Changing a minibinder against the UPF0102 protein LUCI_0840

The target is LUCI_0840, a UPF0102 protein from Bacillota. Its sequence, which may be one domain of the full protein, is: MNRSALGDVGEAAAAQFLSDAGYRILQRKYRTKTGEIDIIALDKRVLVFIEVKARRSTRYGTPSEAVDYYKQRKIINTALCYLNQTHNPQAEIRFDVVEVYLDPFNKGKCNHIINAFGD

The starting design is a minibinder of 67 residues: MVRVVVALLGRTRTGLRAFTVEVRVRSARDRAAVEAAYRRAERLAEEAAPYGRLRPLRRARLRVREV

The two are predicted to dock like this:
Amino acid sequence: MNRSALGDVGEAAAAQFLSDAGYRILQRKYRTKTGEIDIIALDKRVLVFIEVKARRSTRYGTPSEAVDYYKQRKIINTALCYLNQTHNPQAEIRFDVVEVYLDPFNKGKCNHIINAFGD
Amino acid sequence: MVRVVVALLGRTRTGLRAFTVEVRVRSARDRAAVEAAYRRAERLAEEAAPYGRLRPLRRARLRVREV
Repeated sequence: MNRSALGDVGEAAAAQFLSDAGYRILQRKYRTKTGEIDIIALDKRVLVFIEVKARRSTRYGTPSEAVDYYKQRKIINTALCYLNQTHNPQAEIRFDVVEVYLDPFNKGKCNHIINAFGD
Repeated sequence: MVRVVVALLGRTRTGLRAFTVEVRVRSARDRAAVEAAYRRAERLAEEAAPYGRLRPLRRARLRVREV
């Protein structure tokens, strides 16, 4: 399977999971010249920037791999660009990871890691 | 004309907060003017930020094109 297709299915599953959990999805695939953010959502007043990690796994609960340092910095900078472009000069924000484990029928289970990074 | 933006990311009791300050520069190719604009934006952001309640974690320089 093409990794782009796996990523797209995983992102859709994560967006549905977050929506079911009461988040308002504001944007998906937000891109700048410096990076991209998979999902931007609102958890009450908190603007949440989400990295989605999709993989095929037969075992839910396998320990996740951390978002590497350079990826984290790209996501943070891209989030700051988003705040500027949407005229939010002050915002309460959070950076989350959603891991998606897809079975062969593209049904996914999600593991939501709140406050996964931000430093 | 371009806009240069500085963002401060800091920790408060309630979570992470971001502050952004924008300064305009005539040309992105004038490196001295761009640097001066970033420094001015940084000073403005530092003056506006409630540092007694905000522990700074990160400062980012961003570039935004004129609409």

The site combines a strand edge with a neighboring helix. The binder's second strand runs along that edge, where its L16, A18 and T20 make backbone hydrogen bonds with target I93, A91 and P89, respectively. Binder V5, A7, R58 and L62 rest against the target helix that carries I76, L80, C81 and N84.

All structures here, and all verdicts on whether a change strengthens, weakens or maintains binding, are computed rather than measured. Each step changes the best binder so far, called the reference, and is compared with it.

What happens with T to S at position 14 and L to R at position 62? The pair is predicted to be harmless but no improvement, so the reference stays. Binder L62 lies against target L80 and C81, whereas the arginine lies against N77 and C81 and hydrogen-bonds to T34. Position 14 only grazes the target either way. The binder also shifts, gaining hydrogen bonds from its E22 to target N84 and from its R58 to the backbone of target G118, while its L9 leaves target I93. Gains and losses may cancel.

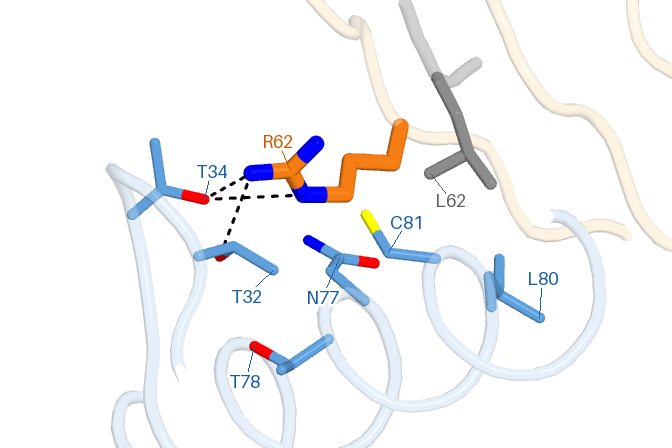
L to R at position 62 near target T34, N77, L80 and C81, with the old side chain gray, the new one orange and target residues blue. The close-ups each come from a single predicted structure, whose polar contacts are dashed; the text counts only contacts that most of the models share.

How does the binder fare with V to Q at position 5 and L to V at position 16? It is less likely to bind, by the model, and the changes are dropped. In the reference, binder V5 touches target N84, and binder L16 nestles against target I93 and F95. The variant cannot be placed reliably. Valine may be too short to reach those hydrophobic residues, but either change could be responsible.

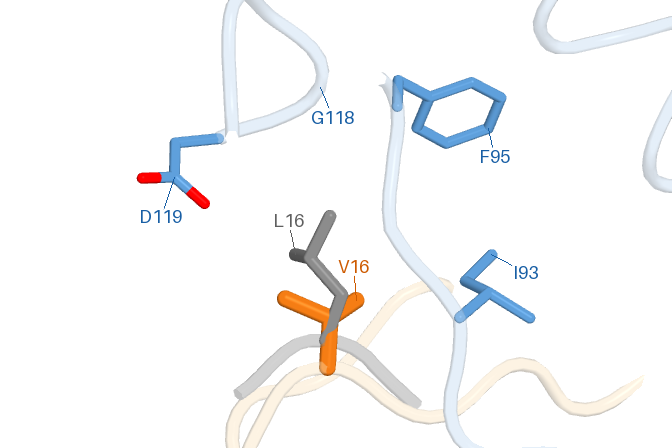
L to V at position 16, beside target I93, F95 and G118.

What about A to D at position 18 with F to H at position 19? This variant is predicted to bind worse. Both positions lie in the second strand, where binder A18 pairs with target A91 and binder F19 leans on target Q90. No dependable complex emerges. One possible cause is the cost of bringing a charged aspartate near hydrophobic target side chains.

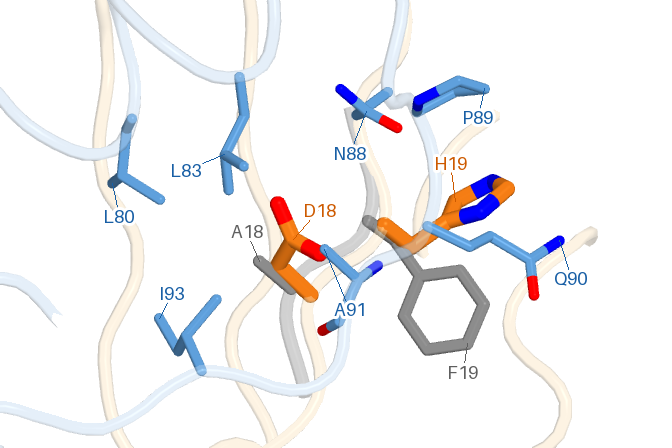
A to D at position 18 and F to H at position 19, laid onto the reference pose near target L83, Q90 and A91.

What does L to R at position 9 do? It is predicted to be harmful. Binder L9, in the first strand, makes a hydrophobic contact with target I93, and with arginine the binder's placement becomes uncertain. A long, charged side chain probably suits this nonpolar spot poorly.

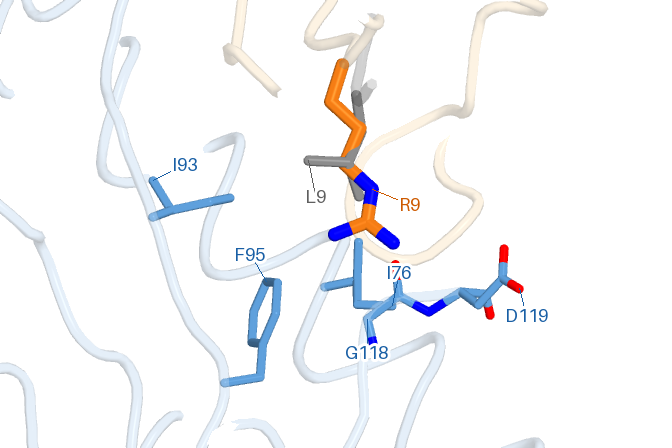
L to R at position 9, overlaid on the reference pose near target I76, I93 and F95.

And L to E at position 16? The result is expected to be a weaker binder. Leucine here both pairs with the backbone of target I93 and covers the side chains of I93 and F95. Glutamate could in principle keep the pairing, but would probably bury a charge, and no trustworthy arrangement is found.

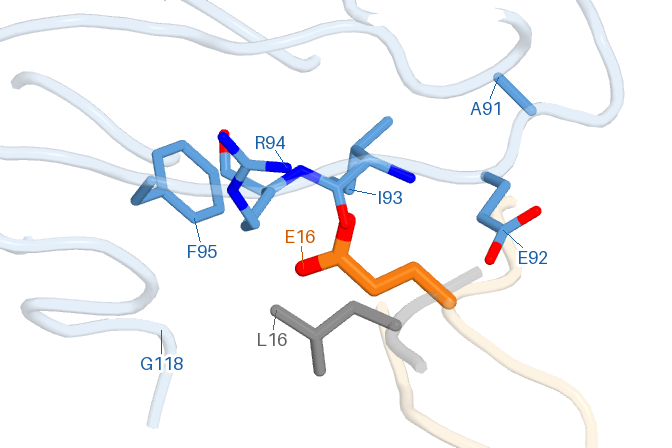
L to E at position 16, set on the reference pose beside target I93, R94 and F95.

What comes of L to H at position 9 and L to Y at position 62? Together they are expected to hurt. The binder's L9 meets target I93 and its L62 meets target L80 and C81, while the variant's contacts are unresolved. More polar rings may fit these surfaces less well, though their separate effects are unknown.

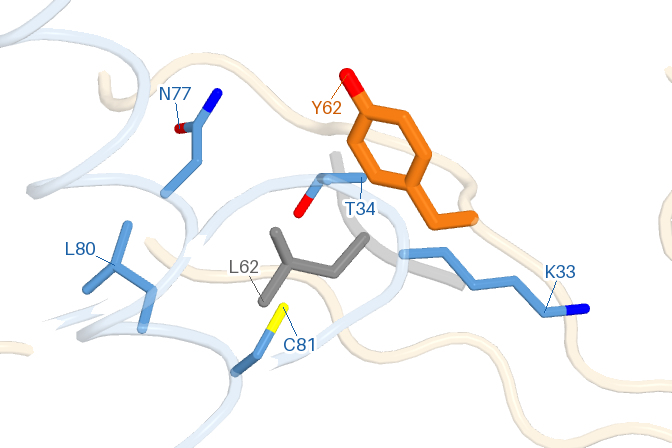
L to Y at position 62, laid onto the reference pose near target T34, L80 and C81.

How does L to D at position 9 turn out? By the model, the design is less likely to bind. It has no settled position on the target. Aspartate is short and negative, an unlikely substitute for leucine against target I93. Since arginine also does poorly, the trouble seems to lie with charge of either sign.

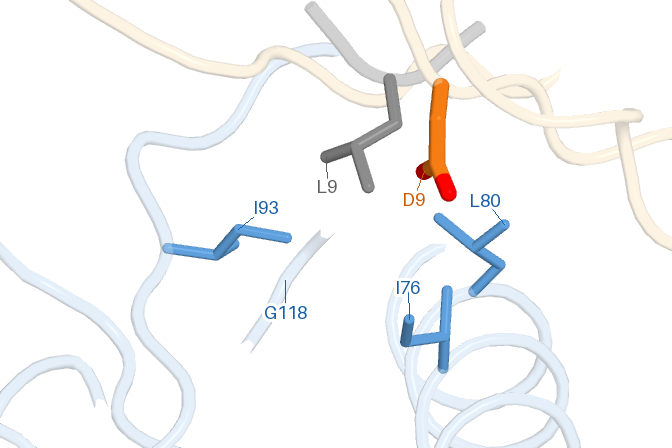
L to D at position 9, overlaid on the reference pose among target I76, L80 and I93.

What follows from L to A at position 9 and A to R at position 18? The combination is predicted to be harmful. No reliable geometry shows why. Alanine removes most of the side chain that reaches target I93, and arginine adds bulk and charge where the binder pairs with target A91, so either might be enough.

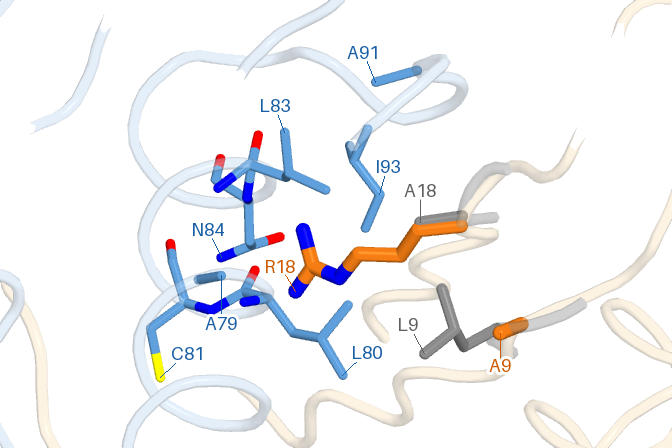
L to A at position 9 and A to R at position 18, set on the reference pose near target L80, A91 and I93.

What is the effect of A to W at position 18? The design is predicted to bind worse. Binder A18 hydrogen-bonds to target A91 through its backbone, which keeps it close to the target surface. The tryptophan variant cannot be placed with confidence, suggesting too little room for a large ring.

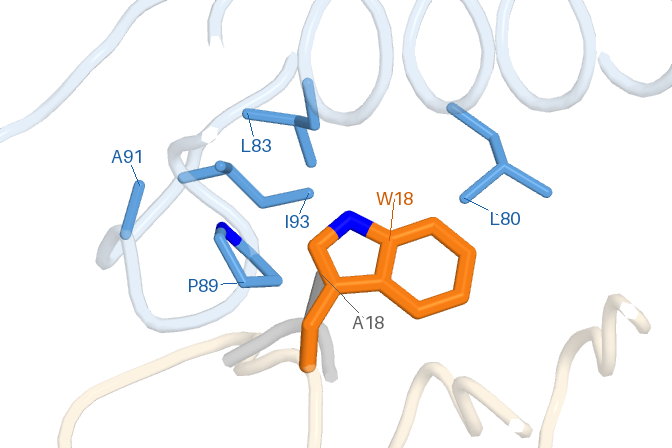
A to W at position 18, with target L80, L83, A91 and I93.

What about A to I at position 18 with R to S at position 58? This is expected to be a weaker binder. In the reference, R58 of the binder's third strand rests on target I76, near the like charge of target R73. Serine would remove both the repulsion and the contact, and isoleucine may crowd the pairing with target A91. Without a dependable complex, both ideas remain guesses.

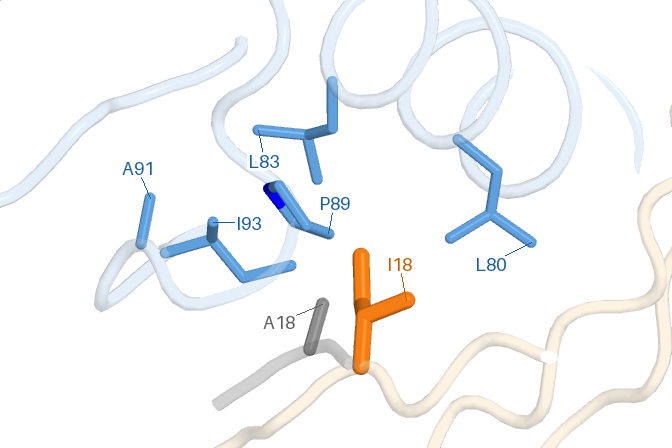
A to I at position 18, near target L80, L83 and A91.

How does A to I at position 18 fare alongside F to D at position 19? The pair is expected to hurt. It is unclear whether the contacts with target A91 and Q90 survive, as the variant's placement is uncertain. Every replacement of binder A18 so far is larger and accompanies a loss, which points to tight space, although only tryptophan is tested alone.

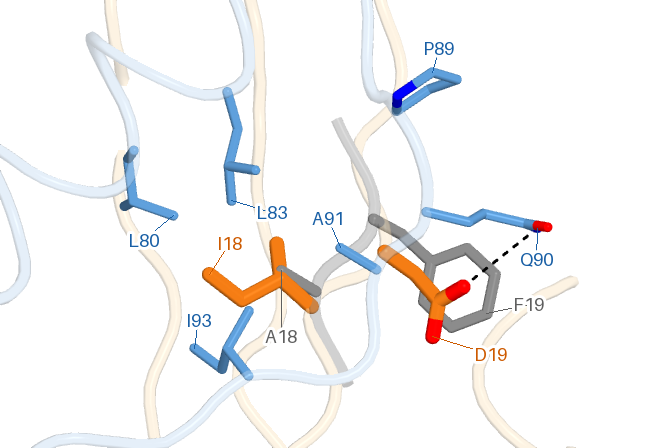
A to I at position 18 and F to D at position 19, beside target P89, Q90 and A91.

What happens with L to F at position 9 and F to I at position 19? The variant is predicted to bind about as well, and the starting design remains the reference. Binder F9 settles against target I76 and L80 in place of I93, binder I19 keeps the contact with target Q90, and binder T14 gains a hydrogen bond to target E92. Position 9 seems to accept another sizable hydrophobic side chain.

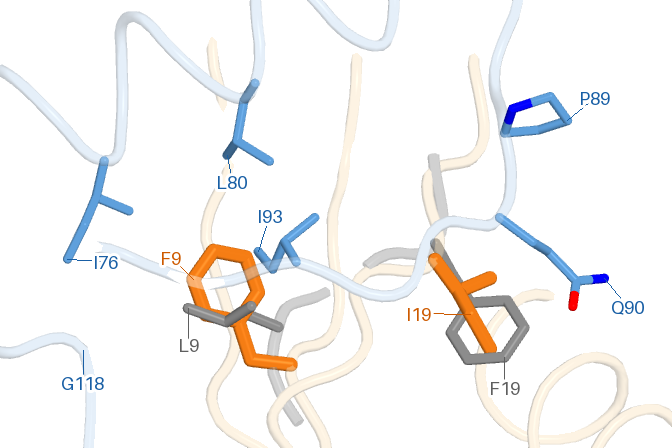
L to F at position 9 and F to I at position 19, with target I76, L80, Q90 and I93.

What comes of T to L at position 20 and Y to Q at position 51? The design is predicted to bind far better, and it becomes the reference with both changes. Binder L20 keeps the backbone hydrogen bond to target P89 and adds side-chain contact with target L83, N84 and P89. Loop position 51 has no lasting contact before or after. Leucine plausibly fills space between the target's helix and loop that the smaller, polar threonine leaves open, but this step does not separate the two changes.

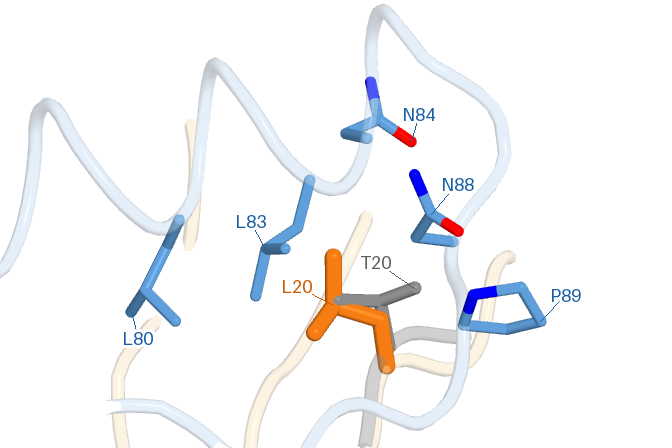
T to L at position 20, among target L83, N84 and P89.

And L to M at position 16 with L to T at position 20? These changes are predicted to be harmful and are not kept. Binder M16 retains leucine's contacts with target I93, F95 and G118, while binder T20 is left with only its backbone bond to target P89. This supports a role for leucine at position 20, though methionine may carry a cost of its own.

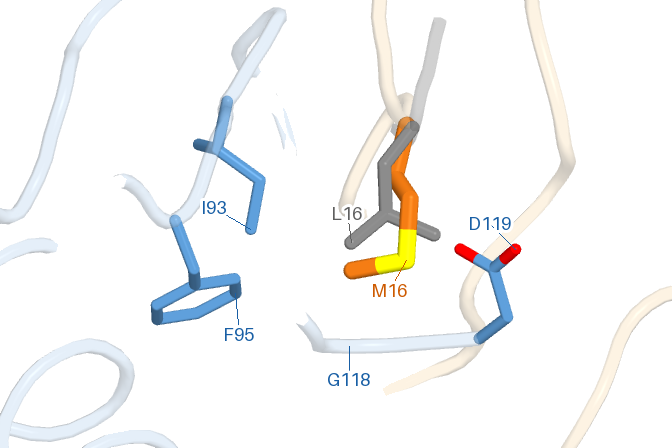
L to M at position 16, beside target I93, F95 and G118.

How does the binder respond to V to T at position 5 and L to Q at position 20? It is less likely to bind, by the model. Binder T5 only brushes target N84, where valine sits snugly. Binder Q20 hydrogen-bonds to target N84 and the backbone of target L80 and still touches N84 and P89, but loses target L83. The new polar bonds apparently do not make up for the packing lost across the two positions.

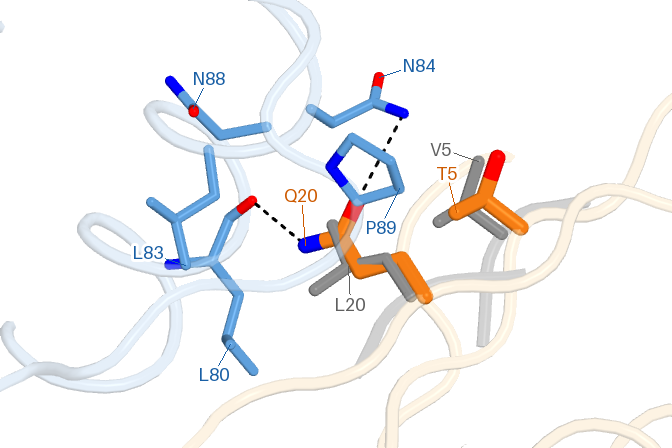
V to T at position 5 and L to Q at position 20, near target L80, L83, N84 and P89.

What does R to A at position 58 do? It is expected to hurt, so arginine stays. In the current reference, binder R58 hydrogen-bonds to the backbone of target D119, whereas alanine makes no consistent contact. Arginine's reach and its ability to donate hydrogen bonds seem to outweigh any repulsion from target R73.

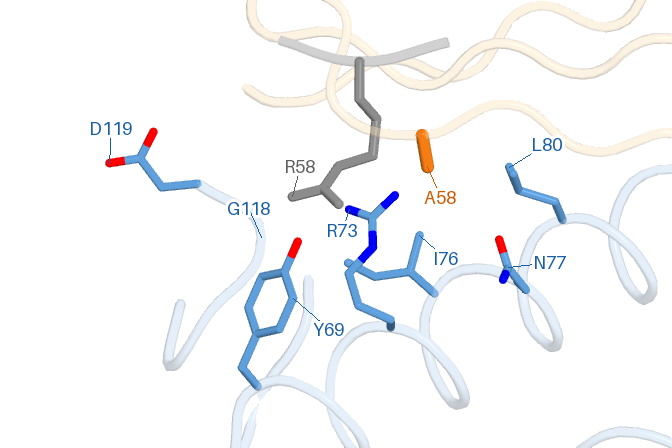
R to A at position 58, with target R73, I76, G118 and D119.

What is the effect of A to V at position 60? It is predicted to be helpful, and this design becomes the reference. Binder A60, in the third strand, just skims target N77 and L80, while valine sits firmly against L80. Its extra methyl groups probably close a small gap over the hydrophobic face of the helix, and valine is also well suited to strands.

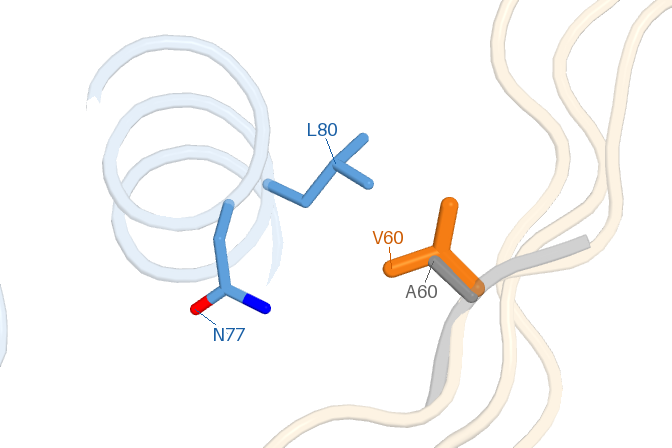
A to V at position 60, next to target N77 and L80.

How does F to Y at position 19 turn out? The design is predicted to bind far worse, and the change is discarded. Tyrosine adds only a hydroxyl and leans on target Q90 as phenylalanine does, and binder R17 even gains a salt bridge with target E92. The contacts do not explain so large a loss.

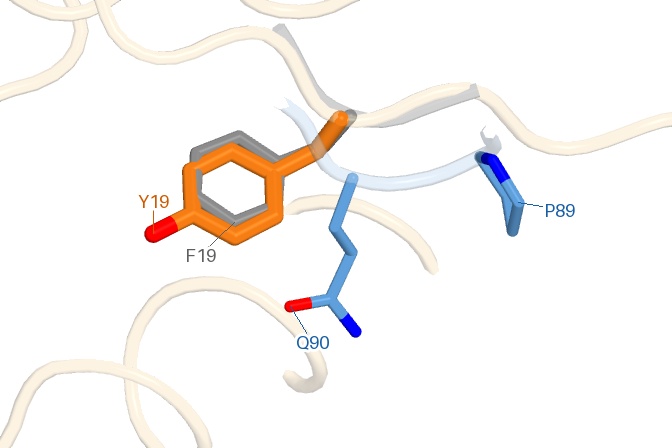
F to Y at position 19, beside target P89 and Q90.

The best design overall carries T to L at position 20, Y to Q at position 51 and A to V at position 60. It is expected to be a far stronger binder than the start, and its interface is predicted with confidence. Its sequence is: MVRVVVALLGRTRTGLRAFLVEVRVRSARDRAAVEAAYRRAERLAEEAAPQGRLRPLRRVRLRVREV

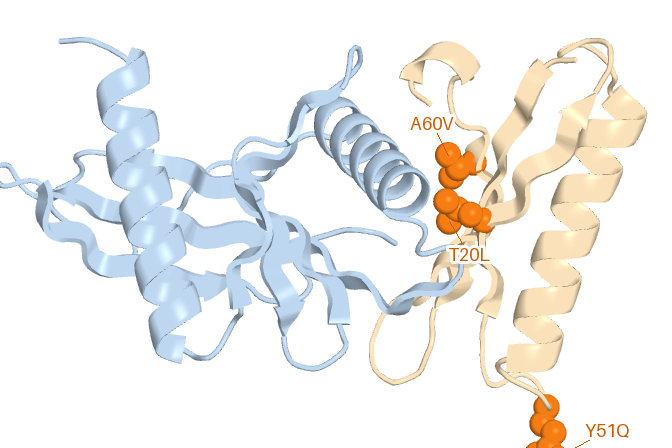
The whole final complex, with the target pale blue, the binder pale orange and the side chains that differ from the start as orange spheres.

What, then, does this target want from a binder? The predictions favor a strand that pairs with the backbone of target I93, A91 and P89 through binder positions 16, 18 and 20. They favor leucine at 16 against target I93 and F95, a small alanine at 18, and leucine at 20 against target L83, N84 and P89, although position 20 is only ever changed alongside another.

Around that strand, they favor nonpolar cover for the target helix, supplied by binder V5, A7, V60 and L62, though the loop at 62 appears to tolerate arginine. Position 9 does best with a sizable hydrophobic residue, and position 58 with an arginine that reaches the backbone of target G118 and D119. The final model also has a salt bridge from binder R11 to target D119, which no step tests.

The predictions argue against charge at positions 9 and 16, bulk at 18, trimming 58 to alanine, and probably polar side chains at 5 and 20. At position 19 they accept phenylalanine and apparently isoleucine, but strongly disfavor tyrosine.